User: How can an antibody grip a face of β-strands where nonpolar side chains lie among charges of both signs? It has to cover the former without leaving the latter buried and unpaired. The target is a UPAR/Ly6 domain of the urokinase plasminogen activator surface receptor from Chlorocebus aethiops.

Target sequence: LRCMQCKSNGDCRVEECALGQDLCRTTIVRMWEEGEELELVEKSCTHSEKTNRTMSYRTGLKITSLTEVVCGLDLCNQGNSGRAVTFSRSRY

Starting antibody Fv: VH: EVQLVQSGAEVKKPGSSVKVSCKASGYDFDVHWIHWVRQAPGQGLEWIGEILPVFSFANYNQKFKDRATLTVDKSTSTAYMELSSLRSEDTAVYYCARLEYDEDSDNLQNIWGQGTLVTVSS VL: DIQMTQSPSSVSASVGDRVTITCKASQGISNSLAWYQQKPGKSPKLLIYAADKLASGVPSRFSDSGSGTDFTLTISSLQPEDFATYFCQQSKRGPITFGGGTKVEIK

A model of the two together, with the target as the first chain:
Amino acid sequence: LRCMQCKSNGDCRVEECALGQDLCRTTIVRMWEEGEELELVEKSCTHSEKTNRTMSYRTGLKITSLTEVVCGLDLCNQGNSGRAVTFSRSRY
Amino acid sequence: EVQLVQSGAEVKKPGSSVKVSCKASGYDFDVHWIHWVRQAPGQGLEWIGEILPVFSFANYNQKFKDRATLTVDKSTSTAYMELSSLRSEDTAVYYCARLEYDEDSDNLQNIWGQGTLVTVSS
Amino acid sequence: DIQMTQSPSSVSASVGDRVTITCKASQGISNSLAWYQQKPGKSPKLLIYAADKLASGVPSRFSDSGSGTDFTLTISSLQPEDFATYFCQQSKRGPITFGGGTKVEIK
């Protein structure tokens, strides 16, 4: 199985999956903190037991949201990258 | 049940490094921040940093930025904190924790590891 | 960095006493304040979060008042299990910072 491997900075390559990695993933994390918003998108091969998931939680004023979609066909996670959002570093 | 189990106590010499482990269980490790906090004997708590395992995305207290490294191993659900160039004032109990304070969720989790004593002495 | 100044550093009290502990932030933190209880050799335990909300399983004798920069933890009737050290924490701005602690001791 081949999947897109993309880092959060937008660097992408084709990854040949290891044994036991029978799915491709796209993971989107959104973070909201004091009116600042960051979106990170990563793609890779993933373990065959992974399923689609969505979750959201809060730590004080920080809200973190995750969406993960998996698929089982060759290069099925290509395209539809989340757009990078300018992140303010004023807090950290 | 949600648990954070840390590695055992360590005795180190000045100038060396320590790597403390924190094994998580009972929840989806990838999608929750792990915080690291230390406490010198008889002192208050000091935040070292946090890491989001799914991306290995870390934020550091500026005080520790040049000496601390936060990592994870997602395959073993284990977080690591490494502190280099140890000094005697680094003698402390080191904690990993989930510090989630969402009142609107039954998944509110404020969970601490048992702590790891690191002693730095000559 | 937001400094958290906690007072007093210690309190001697008897069972049944009303105990108050104050915490001052160097900048406004709105309601992003938590209180922890810590017993010797144990990890901190969350008591209060979001300035005025009790964590699950925490007795109603614990309360907080205040907002912005000045916060007060109150134990309305001290119990034997309440002898511990108490810390405030802000999470408004990174780095997360804690007060210096208040040790509540038996008189």

Model: Every structure and binding effect discussed here is computed, and none is measured. HC and LC mark the antibody's heavy and light chains, each numbered sequentially. Each variant is compared with the template, meaning the best design so far.

User: What does HC V31D do in CDR-H1?

Model: Predicted binding is about the same. The replacement swaps a small nonpolar side chain for a carboxylate, but neither the start nor the variant can be placed reliably on the target, so there are no contacts to compare. The start remains the template.

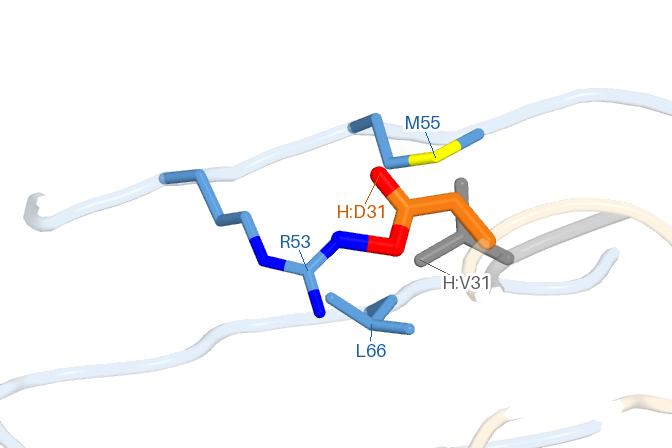
HC V31D, with the old side chain gray, the new one orange, and target Arg53, Met55 and Leu66 blue. Each close-up shows one of several predicted models, with close polar atoms joined by dashes; some don't hold up in repeat predictions, and the text doesn't count them.

User: And HC E50W in CDR-H2?

Model: That is expected to reduce affinity, so HC Glu50 stays. A bulky indole takes the place of an acid, but without a dependable model of the complex, the effects of size and charge cannot be separated.

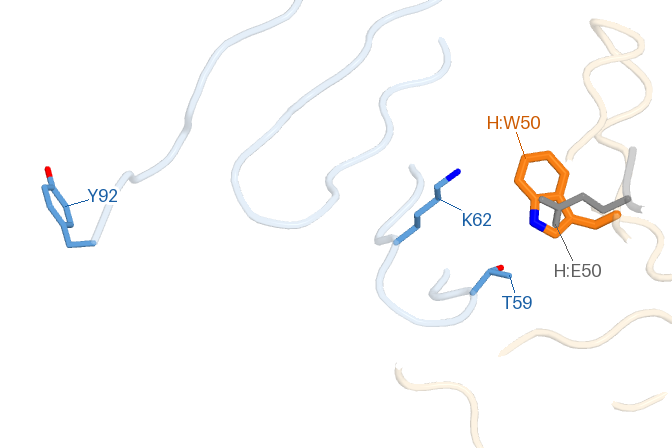
HC E50W with target Thr59, Lys62 and Tyr92.

User: What about HC W33R?

Model: It is computed to be roughly neutral. Exchanging this CDR-H1 aromatic for a flexible cation leaves the binding geometry uncertain, and the template keeps HC Trp33.

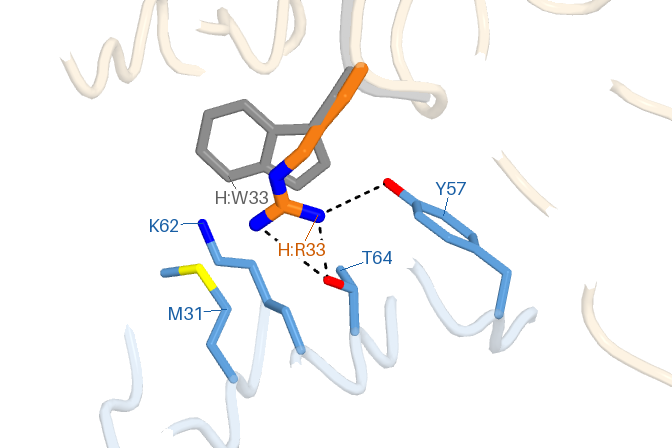
HC W33R with target Met31, Tyr57, Lys62 and Thr64.

User: How does HC F55N fare together with LC K92H?

Model: The pair is predicted to bind worse and is set aside. CDR-H2 trades an aromatic ring for a small amide, and CDR-L3 trades a cation for a mostly neutral ring. The complex is still too uncertain to explain the result.

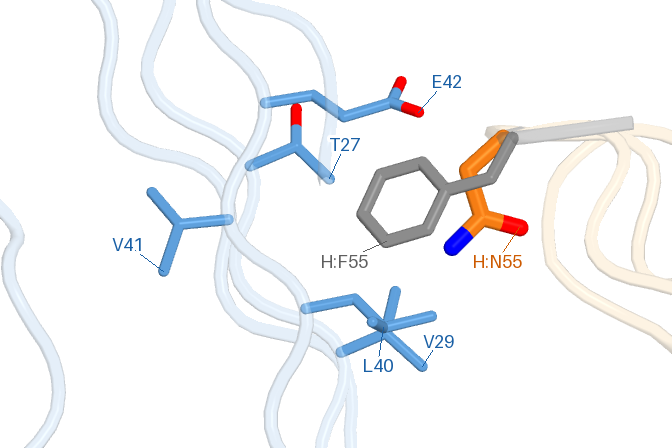
HC F55N with target Thr27, Val29, Leu40 and Glu42.

User: And HC F55V with LC G94K?

Model: This variant is predicted to bind better and becomes the template. It also has a well-defined position on the target. HC Val55 rests against target Val29 and Leu40, a plausible match for a compact hydrophobe. In CDR-L3, LC Lys94 forms a salt bridge with target Glu33, although it also approaches the like charge of target Lys62. Either replacement, or both, could supply the gain.

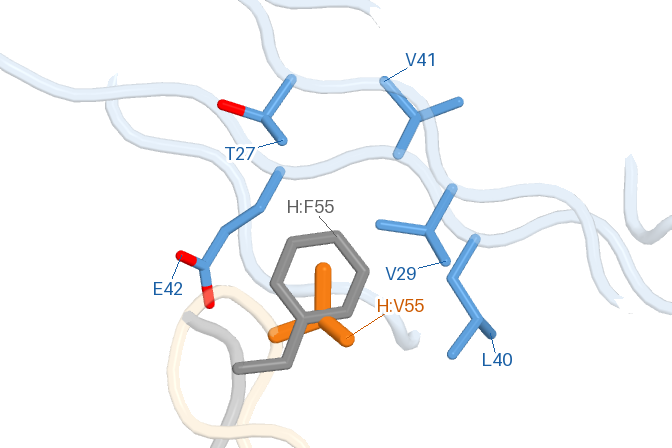
HC F55V with target Thr27, Val29, Leu40 and Glu42.

User: What happens next door, with HC V54Y?

Model: By the model, the variant is far less likely to bind. HC Val54 sits against target Thr27, whereas with tyrosine the antibody no longer has a reliable placement. The spot may lack room for a large ring. Valine stays.

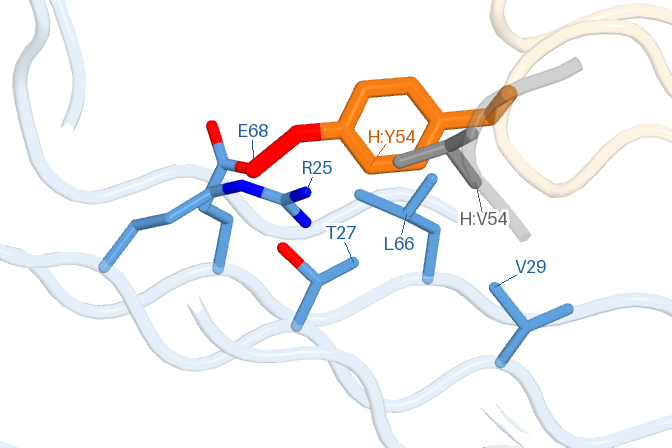
HC V54Y with target Arg25, Thr27, Val29, Leu66 and Glu68.

User: What about HC Y101F combined with LC K92L and LC I96W?

Model: Together they are expected to enhance affinity greatly, and all enter the template. LC Lys92 lies against target Leu61; leucine keeps that contact, adds target Gly60 and makes a main-chain hydrogen bond with Leu61. LC Trp96 reaches target Thr59, where isoleucine has no consistent partner. In CDR-H3, HC Phe101 loses tyrosine's backbone hydrogen bond to target Arg58 and only grazes the surface.

Elsewhere, HC Asp30 pairs with target Arg25 and HC His32 hydrogen-bonds to target Tyr57, while LC Lys94 loses its salt bridge. Better nonpolar coverage of target Thr59 through Leu61 may explain the gain, though no replacement is tested alone.

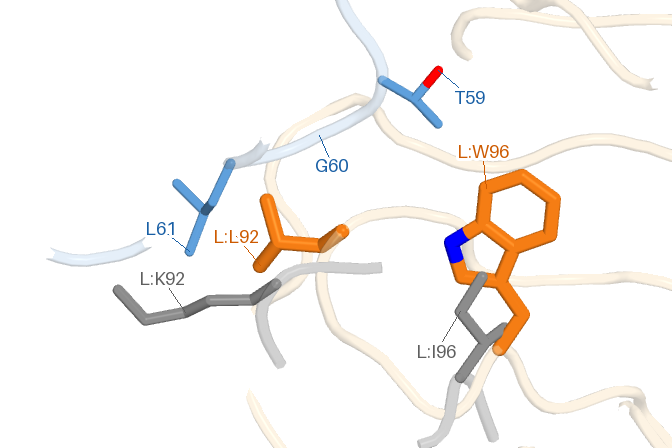
LC K92L and LC I96W with target Thr59, Gly60 and Leu61.

User: How do HC D28Y and LC S91Q compare with that?

Model: They are computed to be unfavorable, and neither is kept. HC Asp28 in CDR-H1 forms salt bridges with target Lys50 and Arg53. Tyrosine exchanges these for hydrogen bonds to target Arg25 and Glu68 and packing against Lys50 and Glu68. LC position 91 keeps its backbone bond to target Gly60. Lost charge pairing or the larger glutamine could be responsible, but the contacts do not settle which.

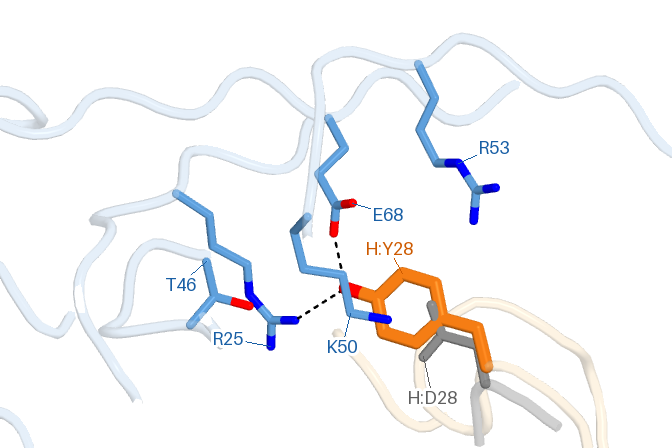
HC D28Y with target Arg25, Lys50, Arg53 and Glu68.

User: What do HC V31F and HC V54L do together?

Model: Predicted binding is far worse, so both valines stay. HC Val31 contacts target Met55 and Leu66, and phenylalanine extends onto target Arg53 and Glu68. HC Leu54 still meets target Thr27 but loses Glu42. The salt bridges from HC Asp28 to target Lys50 and from HC Asp30 to target Arg25 disappear, suggesting that the added bulk shifts CDR-H1.

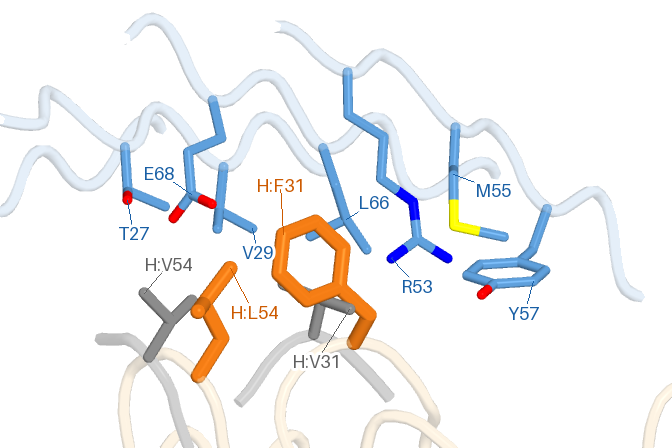
HC V31F and HC V54L with target Thr27, Arg53, Met55, Leu66 and Glu68.

User: And HC D28Q, H32Y and F57V?

Model: Expected affinity hardly moves, and the template stands. HC Gln28 replaces aspartate's salt bridges with hydrogen bonds to target Lys50, Arg53 and Glu68. HC Tyr32 hydrogen-bonds to target Arg53 instead of Tyr57, while lying against target Met55 and Tyr57. In CDR-H2, HC Val57 keeps target Met31 but loses Leu38 and Leu40. Gains and losses may cancel.

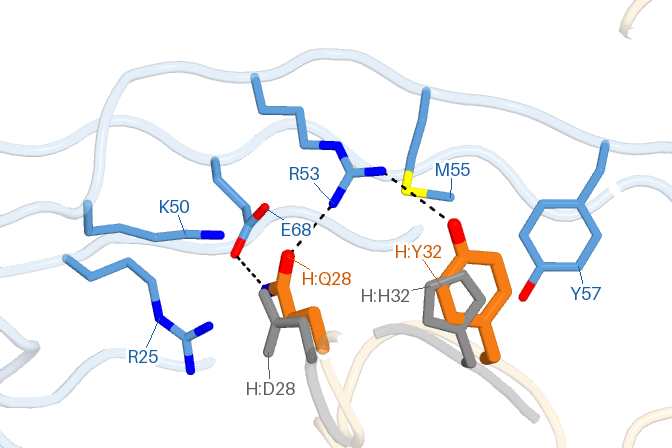
HC D28Q and HC H32Y with target Lys50, Arg53, Met55, Tyr57 and Glu68.

User: What about HC V31I alone?

Model: It is predicted to bind about equally well and is not adopted. Isoleucine covers target Met55 and Leu66 as valine does, but lacks the backbone hydrogen bond to target Tyr57. That tyrosine also switches from HC His32 to HC Trp33. A slightly larger aliphatic group seems tolerable here.

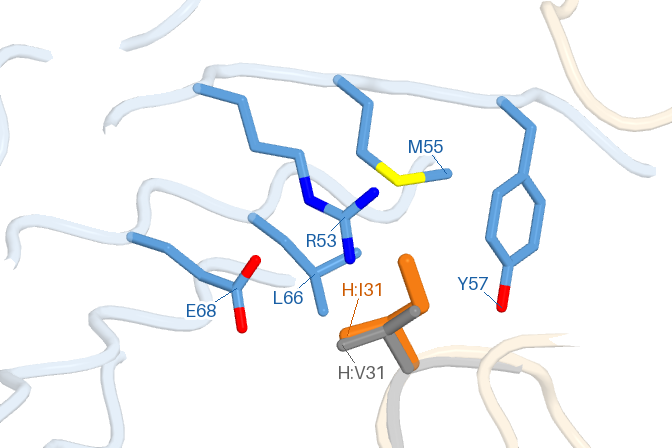
HC V31I with target Met55, Tyr57 and Leu66.

User: How about HC H32S and HC F101T with LC W96L?

Model: The computed effect is about neutral, leaving the template unchanged. The smaller HC Ser32 and LC Leu96 largely give up their contacts with target Tyr57 and Thr59, respectively. However, HC Thr101 gains a backbone bond to target Arg58, and HC Glu100 now meets target Tyr57 and hydrogen-bonds to Thr59. CDR-H3 may be compensating.

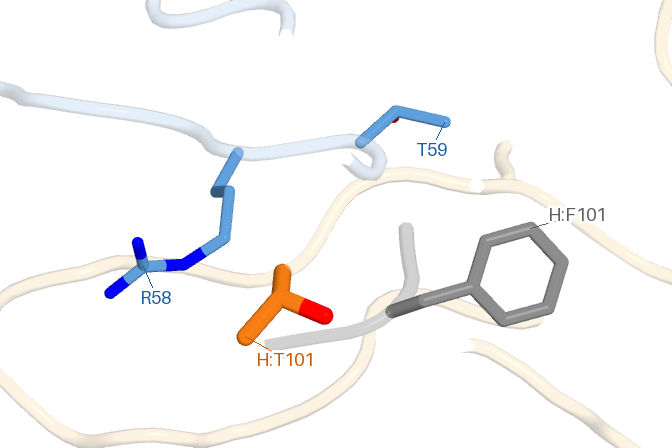
HC F101T with target Arg58 and Thr59.

User: What does HC F57Y change?

Model: By the model, binding is about as likely as before. Either ring covers target Met31, Leu38 and Leu40, so the hydroxyl appears to add nothing on this nonpolar patch. Phenylalanine stays.

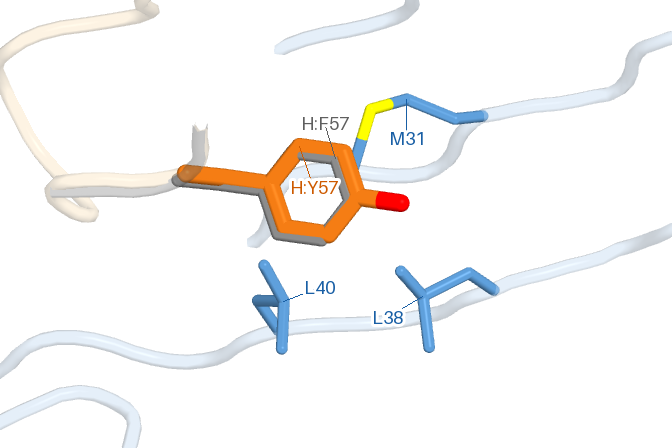
HC F57Y with target Met31, Leu38 and Leu40.

User: And HC W33Q?

Model: This replacement is expected to reduce affinity and is dropped. HC Trp33 lies across target Met31, Lys62 and Thr64 and hydrogen-bonds to the threonine, while glutamine only brushes target Tyr57 and Lys62. HC Glu103 gains a salt bridge with target Arg58, but CDR-H1 loses those with target Lys50 and Arg25. The broad indole probably helps seat the loop in this template.

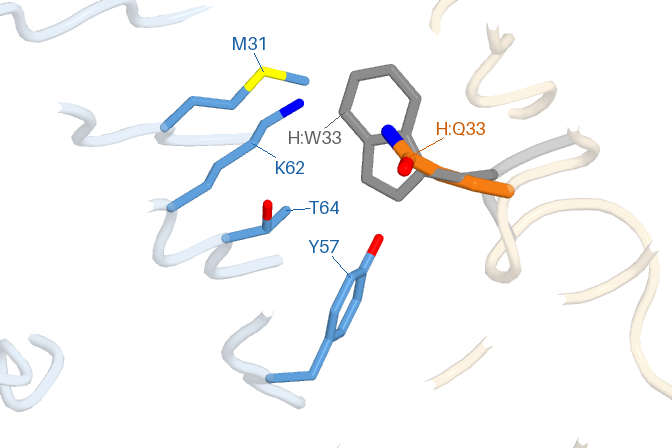
HC W33Q with target Met31, Tyr57, Lys62 and Thr64.

User: What comes of HC V31F and HC E50D with LC L92N?

Model: The combination is computed to be strongly unfavorable, and none of it is retained. HC Phe31 again reaches target Arg53, and CDR-H1 again loses its salt bridges with target Lys50 and Arg25. The shorter HC Asp50 loses glutamate's salt bridge to target Lys62. LC Asn92 gives up leucine's packing and backbone bond at the target's Gly60–Leu61 loop. Each could contribute, though the recurring pattern casts suspicion on the phenylalanine.

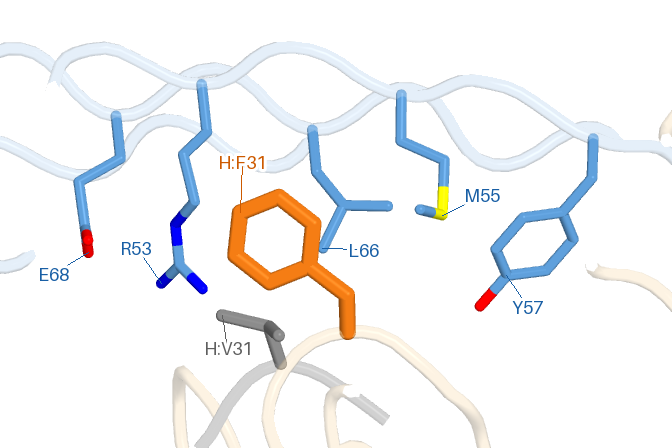
HC V31F with target Arg53, Met55, Tyr57 and Leu66.

User: What about HC N59Q in CDR-H2?

Model: The variant is predicted to bind slightly better and becomes the template. Asparagine scarcely reaches target Lys62, whereas glutamine hydrogen-bonds to target Glu33 and Lys62. The extra methylene probably brings the amide within range, where it can donate to the acid and accept from the amine.

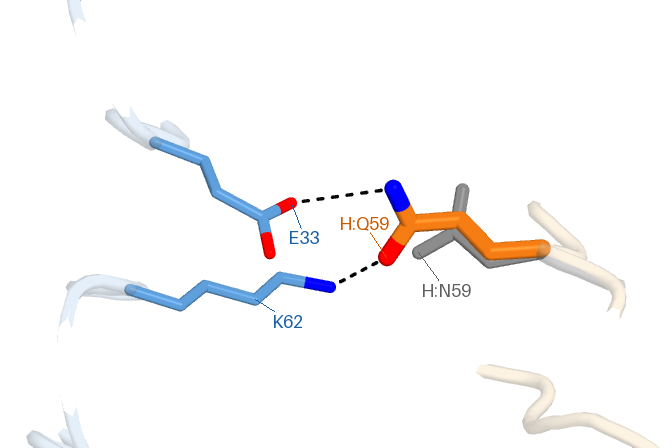
HC N59Q with target Glu33 and Lys62.

User: And HC D28Y with LC L92N?

Model: Expected affinity is about the same, so the template holds. HC Tyr28 again trades salt bridges for packing and for hydrogen bonds to target Arg25 and Glu68. LC Asn92 loses leucine's close contacts and only skims target Leu61. Each replacement also appears in a variant predicted to be worse, so their companions there may bear more of the blame, although the template differs slightly.

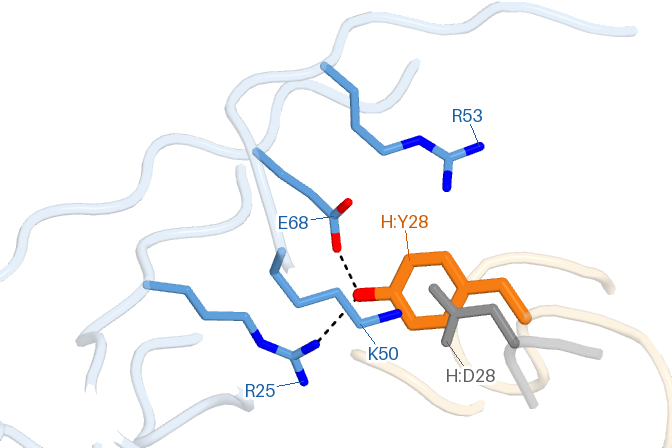
HC D28Y with target Arg25, Lys50, Arg53 and Glu68.

User: Which design comes out best overall?

Model: The one carrying HC F55V, N59Q and Y101F with LC K92L, G94K and I96W. It is predicted to bind far better than the start, with a confidently modelled interface.

Final sequence: VH: EVQLVQSGAEVKKPGSSVKVSCKASGYDFDVHWIHWVRQAPGQGLEWIGEILPVVSFAQYNQKFKDRATLTVDKSTSTAYMELSSLRSEDTAVYYCARLEFDEDSDNLQNIWGQGTLVTVSS VL: DIQMTQSPSSVSASVGDRVTITCKASQGISNSLAWYQQKPGKSPKLLIYAADKLASGVPSRFSDSGSGTDFTLTISSLQPEDFATYFCQQSLRKPWTFGGGTKVEIK

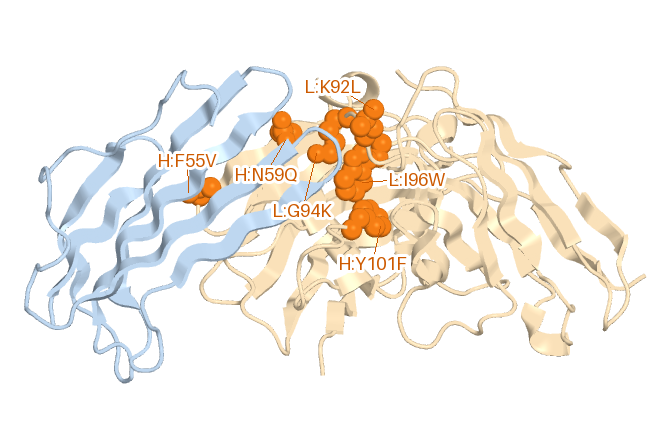
The final complex, with the target pale blue, the antibody pale orange and side chains that differ from the start as orange spheres.

User: What does this target want from a binder?

Model: The predictions favor compact hydrophobes against the strands: HC Val31 or isoleucine on target Met55 and Leu66, HC Val54 on target Thr27, and HC Val55 on target Val29 and Leu40. Broad rings suit the area around target Met31, with tryptophan at HC 33 and phenylalanine or tyrosine at HC 57. LC Leu92 and Trp96 cover target Thr59 through Leu61, although each can be exchanged in some combinations at little predicted cost.

Around these, the models favor polar groups that reach the target's charges. HC Glu50 pairs with target Lys62, HC Gln59 links target Glu33 and Lys62, HC Asp30 meets target Arg25, and LC Arg93 meets target Glu34. HC Asp28 pairs with target Lys50 and Arg53, though neutral hydrogen-bonding residues can also serve there.

The predictions argue against tyrosine at HC 54, tryptophan at HC 50, glutamine at HC 33 and, less certainly, phenylalanine at HC 31. They favor side chains that fit the local space and preserve neighboring charge pairs over those that simply touch more of the target.